# Editing a nanobody against MadC

The target was the malonyl-S-ACP:biotin-protein carboxyltransferase MadC of *Malonomonas rubra*, and the binder was a 124-residue nanobody. Every structure and binding outcome here was computed, not measured.

Target sequence: AKWTELQDKSFLEATARERAVGIVDEGTFTEFCGPFDKIYSPHLPLMGEAIEYDDGLVAGVGKIGKKPIFVISQEGRFIGGSIGEVSGAKMVKTIQLASDLYEEMVSEKPDLPEEMRPAVVISFETGGVRLHEANAGLLAHAEVMDQIQNCRGRVPIISLIGSRVGCFGGMGFVAAATDVIIMSQFGRLGLTGPEVIEQEMGKDEFDASDRALVYRTTGGKHKYIIGDCNYLAADSIRSFRETTTAVLQKPMEEIETFRRIGSMEKIKEQIELVKLSVSLKPKDSMDVWAHAGNENPESLINMTLDEFLAQAKRLKA

Starting design: EVQLVESGGGVVQPGRSLRLSCAASGFTFSSYYMHWVRQAPGKGLEWIGYIYHSGRTFYNPSLKSLVTISRDDSTNTLYLQMNSLRAEDTAIYYCARGTPLYEALTKGRSFDYWGKGTLVTVSS

Folding the sequences together gives this model.
């Protein structure tokens, strides 16, 4: 399909490759070690060692304007988007290459213009670790977190969550660690904040069955209201691309202010939402929205994106 | 003019170690990735590894345990340490300047300048 046709395609229904190609500027995407790519690259020896297939993960680099964009795009149609040894290695190396490029650029020009700063975009579509490769998948999660930490303050990392499978398991923590999270209303994100609090405080403080009800409310509108994601996009590649572009025009210092995972204030907010959810015993996000002051929570489901964002600003205050 | 001159080759017995050097001039050495590549008699080029300006290295997986690449930006010198040498390590060893990373990733050209090589012969 032509790049311009991809822009109107549903982000939910798109393949991982369509999402990756469509997020960056037309004609700029170069895929690393694709299933039909026989070209060996010494900069990618770990990937070359491991891959005859993409292992359900598309990785590459393109541009938005002058800015190099390293893209990681998971394919839920491949083993539920689960993370194995090969896909884990591709993810880790792609993030590492972004920081390597940043270091190269700064060594040549210490006052690197913000418009040229490399970035990473991760389009999540995963249920978590692949059971048959569990040890390798868990190691990959730790290595990805290390690379995200290495990028902080230098290379912005943007999470996109709007695909059919969503972002679950350990990748929920990975997404939470990135600088900015963009979701559509169809995006689903699990295992953030509250699950970490339960682990730290013990099961007696937070009953898992009651918290599981709260955590099944994983959708983009709910996540936006509670501050677990920073932006809502419409369900199109165009909307995710435009939102990503707008975020990446900001200086790195501003982008860092969107990252709040681990903030004591965010932890306190998550604890209060868990307490409220237990006391209300809600079945979905509508019960939480009603308690937060929306007298007609069913109307939020049917609102256009613009109407929802206007009302959501009042709820988040 | 970019120049890369390898040295340190010669005849060495199996099991021994050898350190090759590559003297660089004509460019800002500290700003470039550098590679080592070898060519055994009658065979094609074999990539050994590269080192970033920051000092982080990547190696051909088949050689990873046998080699160490380092650089000294103050003397514009690239090094290759080879251990436990075997007869199959007999080759001409080249250093090469890396193409800037973005172009290497997008255009498939990993090197832009080569040295003339230094011969290593591993034999009893």
């Amino acid at each position: 399909a032509k790049w311009t046709e991809l822009q109107d395609k549903s982000f939910l229904e798109a393949t991982a490759r369509e999402r990756a190609v469509g997020i960056v500027d037309e004609g700029t995407f170069t895929e690393f070690c694709g299933p039909f790519d026989k070209i060996y690259s010494p900069h990618l020896p770990l990937m070359g060692e491991a891959i005859e297939y993409d292992d359900g993960l598309v990785a590459g680099v393109g541009k938005i304007g002058k800015k190099p964009i390293f893209v990681i795009s998971q394919e839920g149609r491949f083993i539920g988007g689960s993370i194995g040894e090969v896909s884990g290695a591709k993810m880790v190396k792609t993030i590492q290459l972004a920081s390597d490029l940043y270091e190269e650029m700064v060594s040549e020009k210490p006052d690197l213009p913000e418009e040229m700063r490399p970035a990473v975009v991760i389009s999540f579509e995963t249920g978590g670790v692949r059971l048959h490769e569990a040890n390798a998948g868990l190691l990959a999660h730790a290595e990805v977190m290390d690379q995200i930490q290495n990028c902080r303050g230098r290379v912005p990392i943007i999470s996109l969550i709007g695909s059919r499978v969503g972002c679950f398991g350990g990748m929920g923590f990975v997404a939470a660690a990135t600088d900015v999270i963009i979701m559509s209303q169809f995006g689903r994100l699990g295992l953030t904040g509250p699950e970490v609090i339960e682990q730290e405080m013990g099961k007696d403080e937070f009953d898992a069955s009651d918290r599981a009800l709260v955590y099944r409310t994983t959708g983009g509108k709910h996540k936006y209201i509670i501050g677990d994601c920073n932006y809502l996009a419409a369900d199109s590649i165009r909307s995710f691309r435009e939102t990503t572009t707008a975020v990446l025009q900001k200086p790195m210092e501003e982008i860092e202010t969107f990252r709040r995972i681990g903030s004591m204030e965010k932890i306190k907010e998550q604890i209060e939402l868990v307490k409220l959810s237990v006391s209300l015993k809600p079945k979905d996000s509508m019960d939480v929205w009603a308690h937060a002051g929306n007298e007609n929570p069913e109307s939020l489901i049917n609102m256009t994106l613009d109407e929802f964002l206007a009302q959501a600003k009042r709820l988040k205050a | 003019e970019v120049q890369l001159v390898e040295s340190g080759g010669g005849v060495v017995q199996p099991g021994r170690s050898l350190r090759l050097s590559c003297a660089a001039s004509g460019f800002t050495f500290s700003s470039y990735y550098m590679h080592w590549v070898r060519q055994a008699p009658g065979k094609g080029l074999e990539w050994i590894g590269y080192i970033y300006h920051s000092g982080r290295t990547f190696y051909n997986p088949s050689l990873k345990s046998l080699v160490t690449i380092s650089r000294d930006d103050s003397t514009n010198t690239l090094y290759l340490q080879m251990n436990s040498l075997r007869a199959e390590d007999t080759a001409i060893y080249y250093c090469a300047r890396g193409t800037p990373l973005y172009e290497a990733l997008t255009k498939g050209r990993s090197f832009d300048y080569w040295g003339k090589g230094t011969l290593v012969t591993v034999s009893s």

Numbering runs sequentially along each chain, without an antibody scheme. In the starting model, CDR2 residues Y52, H53, R56 and F58 lay along the target helix spanning K93 to E108, and S31 of CDR1 hydrogen-bonded to target E108. CDR3 residues L101, Y102 and L105 covered a largely hydrophobic target patch including F32, V61, F70 and L97. Framework W47 and P61 rested on target P45 and E49, respectively.

## Step 1: R97K, T106Q

In CDR3, R97 had no stable target contact, and T106 grazed target T30 and V61. For binding to the target, the pair was predicted to be very harmful. No reliable pose emerged to show which edit was responsible, and neither was kept.

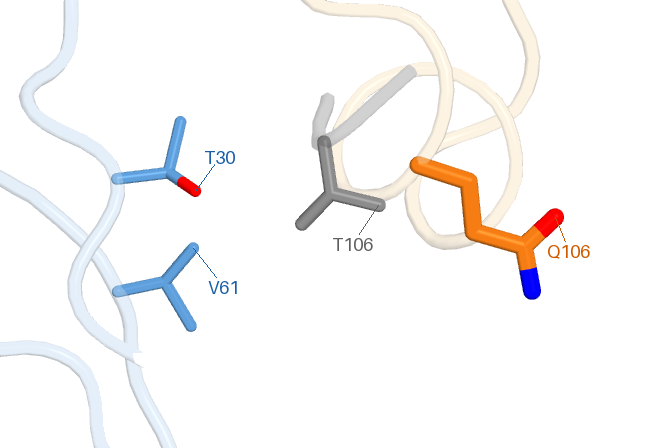
T106Q near target T30 and V61, with the old side chain gray, the new one orange and target residues blue. Each close-up shows one of several predicted models, with close polar atoms joined by dashes; the text counts only contacts that most of the models share.

## Step 2: Y32F, R97K

Neither Y32 in CDR1 nor R97 consistently touched the target. With both edits applied, predicted binding was roughly maintained. Binder F32 met target E108, and framework K64 replaced P61 against target E49, forming a salt bridge. These shifts apparently offered little net gain, so the starting design remained the current lead.

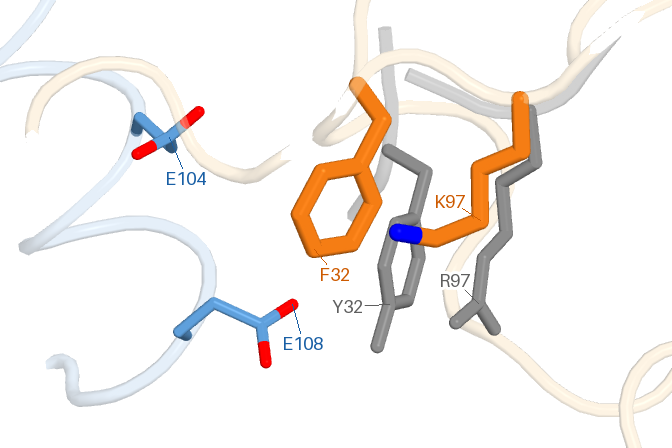
Y32F and R97K, with target E104 and E108.

## Step 3: F58E

F58 in CDR2 lay against target K93 and Q96. By the model's reckoning, the F58E variant was a stronger binder than the current lead, and replaced it. E58 formed a salt bridge with target K93, suggesting that a carboxylate suited this lysine better than an aromatic ring did.

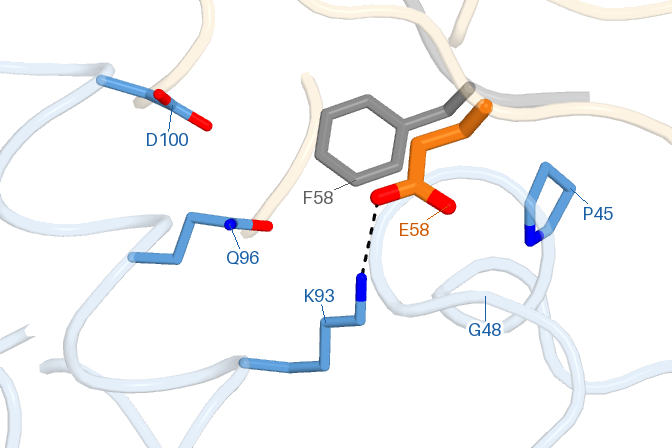
F58E among target P45, G48, K93, Q96 and D100.

## Step 4: E58F, R97K, L105I

Binder E58 paired with target K93, R97 had no lasting partner, and L105 sat on target F32 and F70. In the computational screen, these edits were predicted to weaken binding and were dropped. I105 kept the leucine's contacts and added target H43 and V61, while F58 touched target L46 and K93. Losing the salt bridge may have outweighed any extra packing.

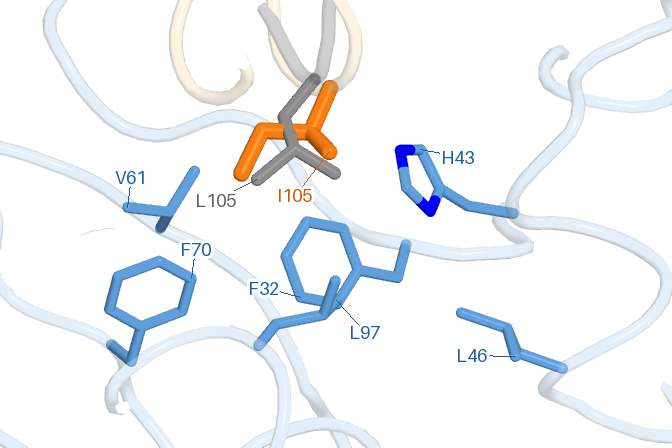
L105I among target F32, H43, V61 and F70.

## Step 5: Y32W, E58F, R97K

Of the binder residues replaced, only E58 engaged the target, at K93. The combination was computed to be harmful to binding and was discarded. W32 lay against target E104 and hydrogen-bonded to E108, and F58 touched target L46. The lost salt bridge and a lost hydrogen bond from binder R56 to target Q96 may have cost more than the indole added.

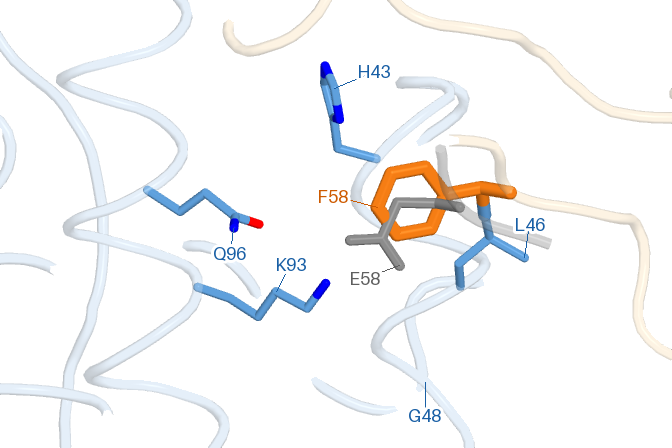
E58F with target H43, L46, G48, K93 and Q96.

## Step 6: E58F, R97K, G98R

This step replaced E58, the partner of target K93, and CDR3 residues R97 and G98, which lacked stable contacts. With these edits applied, predicted binding was sharply reduced, and the current lead stood. The model could not place the variant reliably, leaving the cause unresolved.

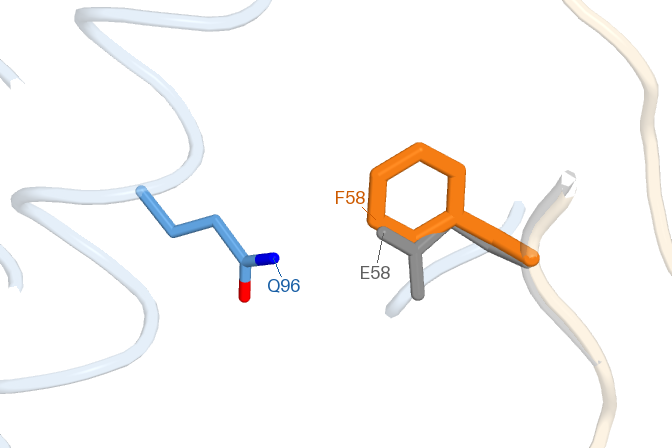
E58F near target Q96, with the old binder overlaid on the new pose.

## Step 7: R97K

Binder R97, still without a regular target contact, was now edited alone. The model rated the R97K variant a stronger binder, and it became the current lead, retaining E58.

K97 made no stable contact either. However, binder Y32 gained contact with target E104 and a hydrogen bond to E108, and binder Y33 hydrogen-bonded to target D100, while H53 left target E104. The lysine may have acted indirectly, letting CDR1 settle against the helix.

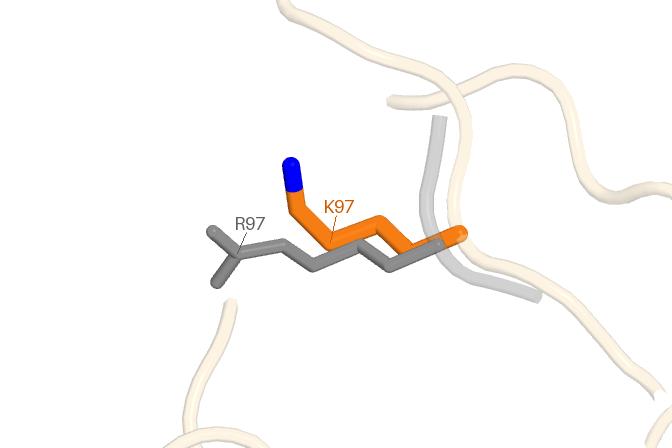
R97K, with no target residue close enough to be drawn.

## Step 8: H53K, E58F

In the current lead, CDR2 residue H53 brushed target E103, and E58 now rested on target G48. The pair of edits was predicted to weaken binding greatly and was set aside. Without a dependable pose, the contacts offered no explanation.

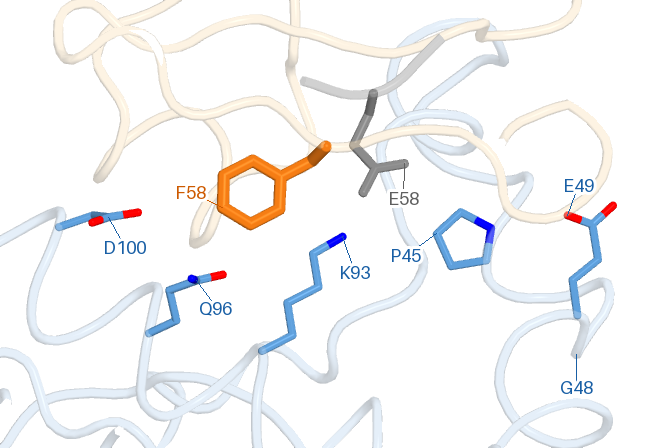
E58F among target P45, G48, E49, K93, Q96 and D100.

## Step 9: E58F, K107E

Binder E58 touched target G48, whereas K107 in CDR3 had no consistent partner. For modelled binding, the edits were harmful, and they were not kept. Neither new side chain held a target contact, and binder Y33 and Y50 both lost hold of target L46. That loosening plausibly outweighed a new hydrogen bond from binder T28 to target E108.

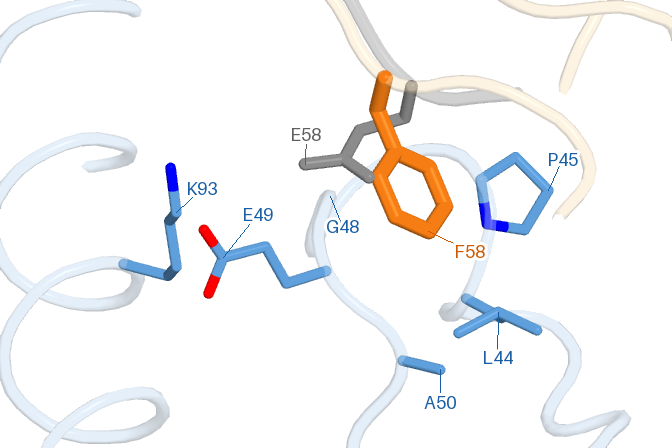
E58F beside target P45, G48, E49 and K93.

## Step 10: R56K, E58F

Binder R56 hydrogen-bonded to target Q96 and formed a salt bridge with D100, despite the nearby positive charge of target K93. E58 lay on target G48. With both edits applied, expected binding fell steeply, and the variant was dropped.

F58 retained the G48 contact, but K56 only grazed target Q96. Lysine preserved the charge yet probably could not span both partners as arginine's broad guanidinium group had, although this edit was not tested alone.

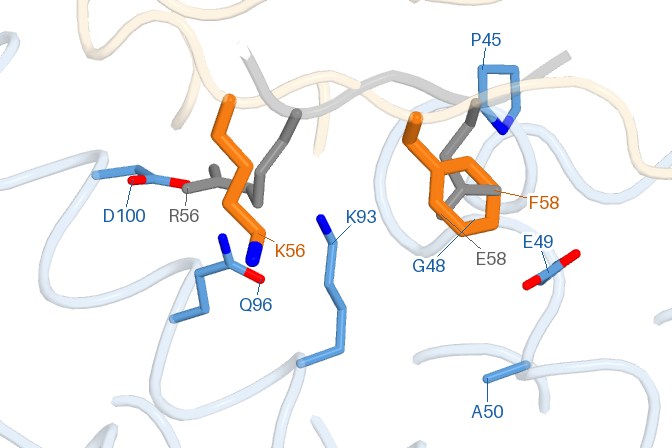
E58F and R56K, with target G48, K93, Q96 and D100.

## Step 11: E58F, K97T

Binder E58 contacted target G48, and K97 had no firm contact. By the model's reckoning, this variant was a far weaker binder than the current lead, which was retained. No trustworthy pose emerged. A short, branched threonine might have disturbed the base of CDR3, but its effect was not separable from that of E58F.

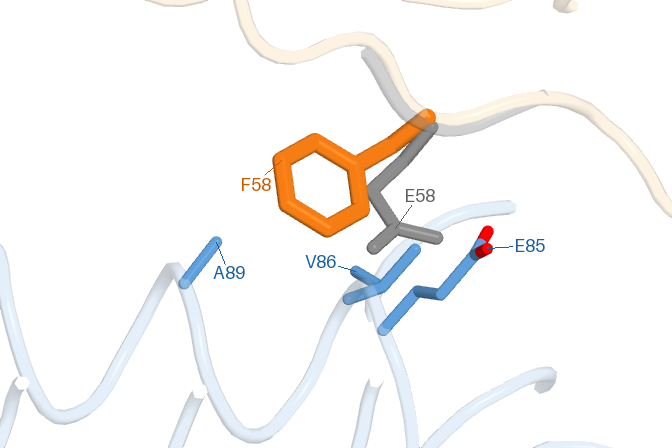
E58F near target E85, V86 and A89, with the old binder overlaid on the new pose.

## Step 12: E58F, R109K

E58, beside target G48, was replaced together with CDR3 residue R109, which lacked a steady partner. The edits were predicted to leave binding about unchanged and were not adopted. F58 lay against target G48 and E49, while K109 stayed unengaged. Phenylalanine was thus tolerated in this combination, though the contacts did not clearly show why.

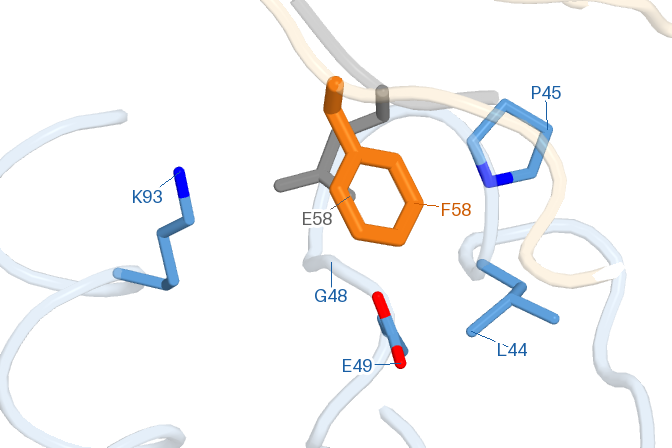
E58F with target L44, P45, G48, E49 and K93.

## Step 13: T28R, G98H, S110A

T28 in CDR1 skimmed target S107 and E108. In CDR3, G98 had no stable contact, and S110 lightly touched target P42 and P45. For predicted binding, the trio was slightly beneficial, and the variant became the current lead.

R28 hydrogen-bonded to the backbone of target S107 and lay along E108. H98 met target L46, and A110 held no contact. The longer side chains probably extended the interface, offset partly by binder Y50 and L105 losing interactions with target L46. No single edit could be credited.

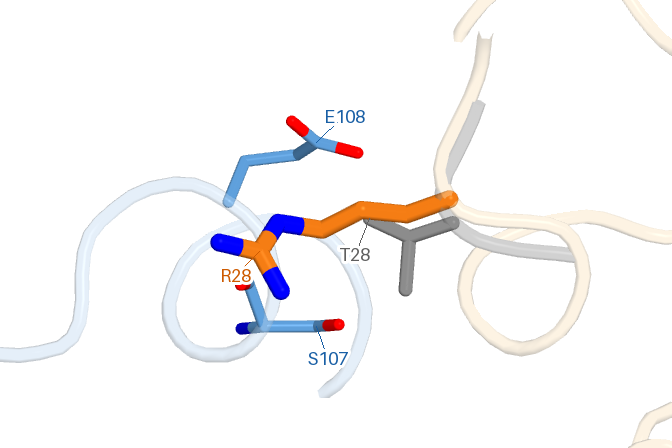
T28R beside target S107 and E108.

## Step 14: Y52R

Y52 in CDR2 rested on target D100 and hydrogen-bonded to E103. In the computational screen, Y52R was predicted to weaken binding and was rejected. R52 hydrogen-bonded to target Q96 and formed a salt bridge with D100, but binder R56 lost its own bridge to D100, and S31 lost its bond to target E108. The new arginine seemingly competed for partners that were already engaged.

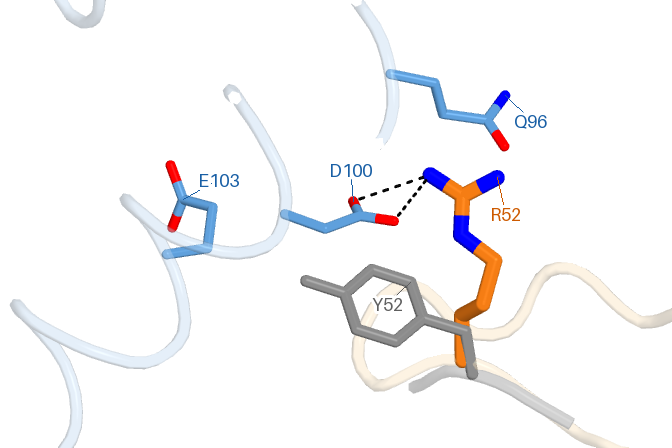
Y52R with target Q96, D100 and E103.

## The final design and what the target wants

The best design came from step 13 and carried T28R, F58E, R97K, G98H and S110A. It was predicted to bind far better than the start, with a confidently modelled interface in which E58 again paired with target K93.

Final sequence: EVQLVESGGGVVQPGRSLRLSCAASGFRFSSYYMHWVRQAPGKGLEWIGYIYHSGRTEYNPSLKSLVTISRDDSTNTLYLQMNSLRAEDTAIYYCAKHTPLYEALTKGRAFDYWGKGTLVTVSS

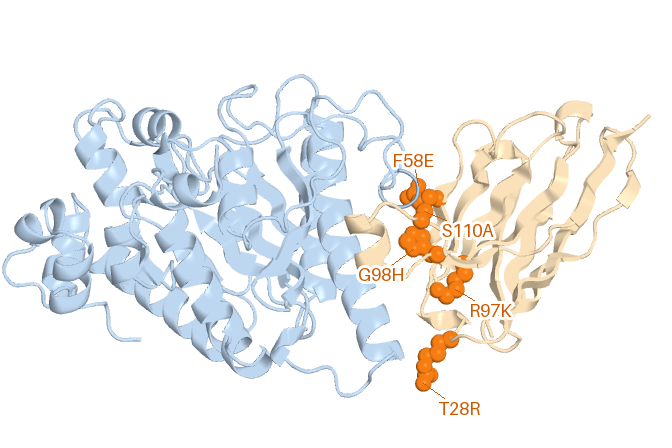
The final complex, with the target pale blue, the binder pale orange and side chains differing from the start as orange spheres.

Along the target helix, the predictions favored complementary polar groups: binder E58 for target K93, R56 for target Q96 and D100, and Y52 and H53 for target E103. In CDR1, R28, S31, Y32 and Y33 supplied hydrogen bonds from target D100 to E108. Binder L101, Y102 and L105 provided nonpolar and aromatic cover for the hydrophobic patch, while W47, Y50 and H98 set rings against target P45 and L46. Lysine was preferred at binder position 97 alongside E58, despite making no stable contact.

The predictions argued against a second arginine at binder position 52 and, in most combinations, against phenylalanine at 58. Variants containing H53K, R56K, K97T, G98R or T106Q fared worst, although each of those edits was tried only in combination.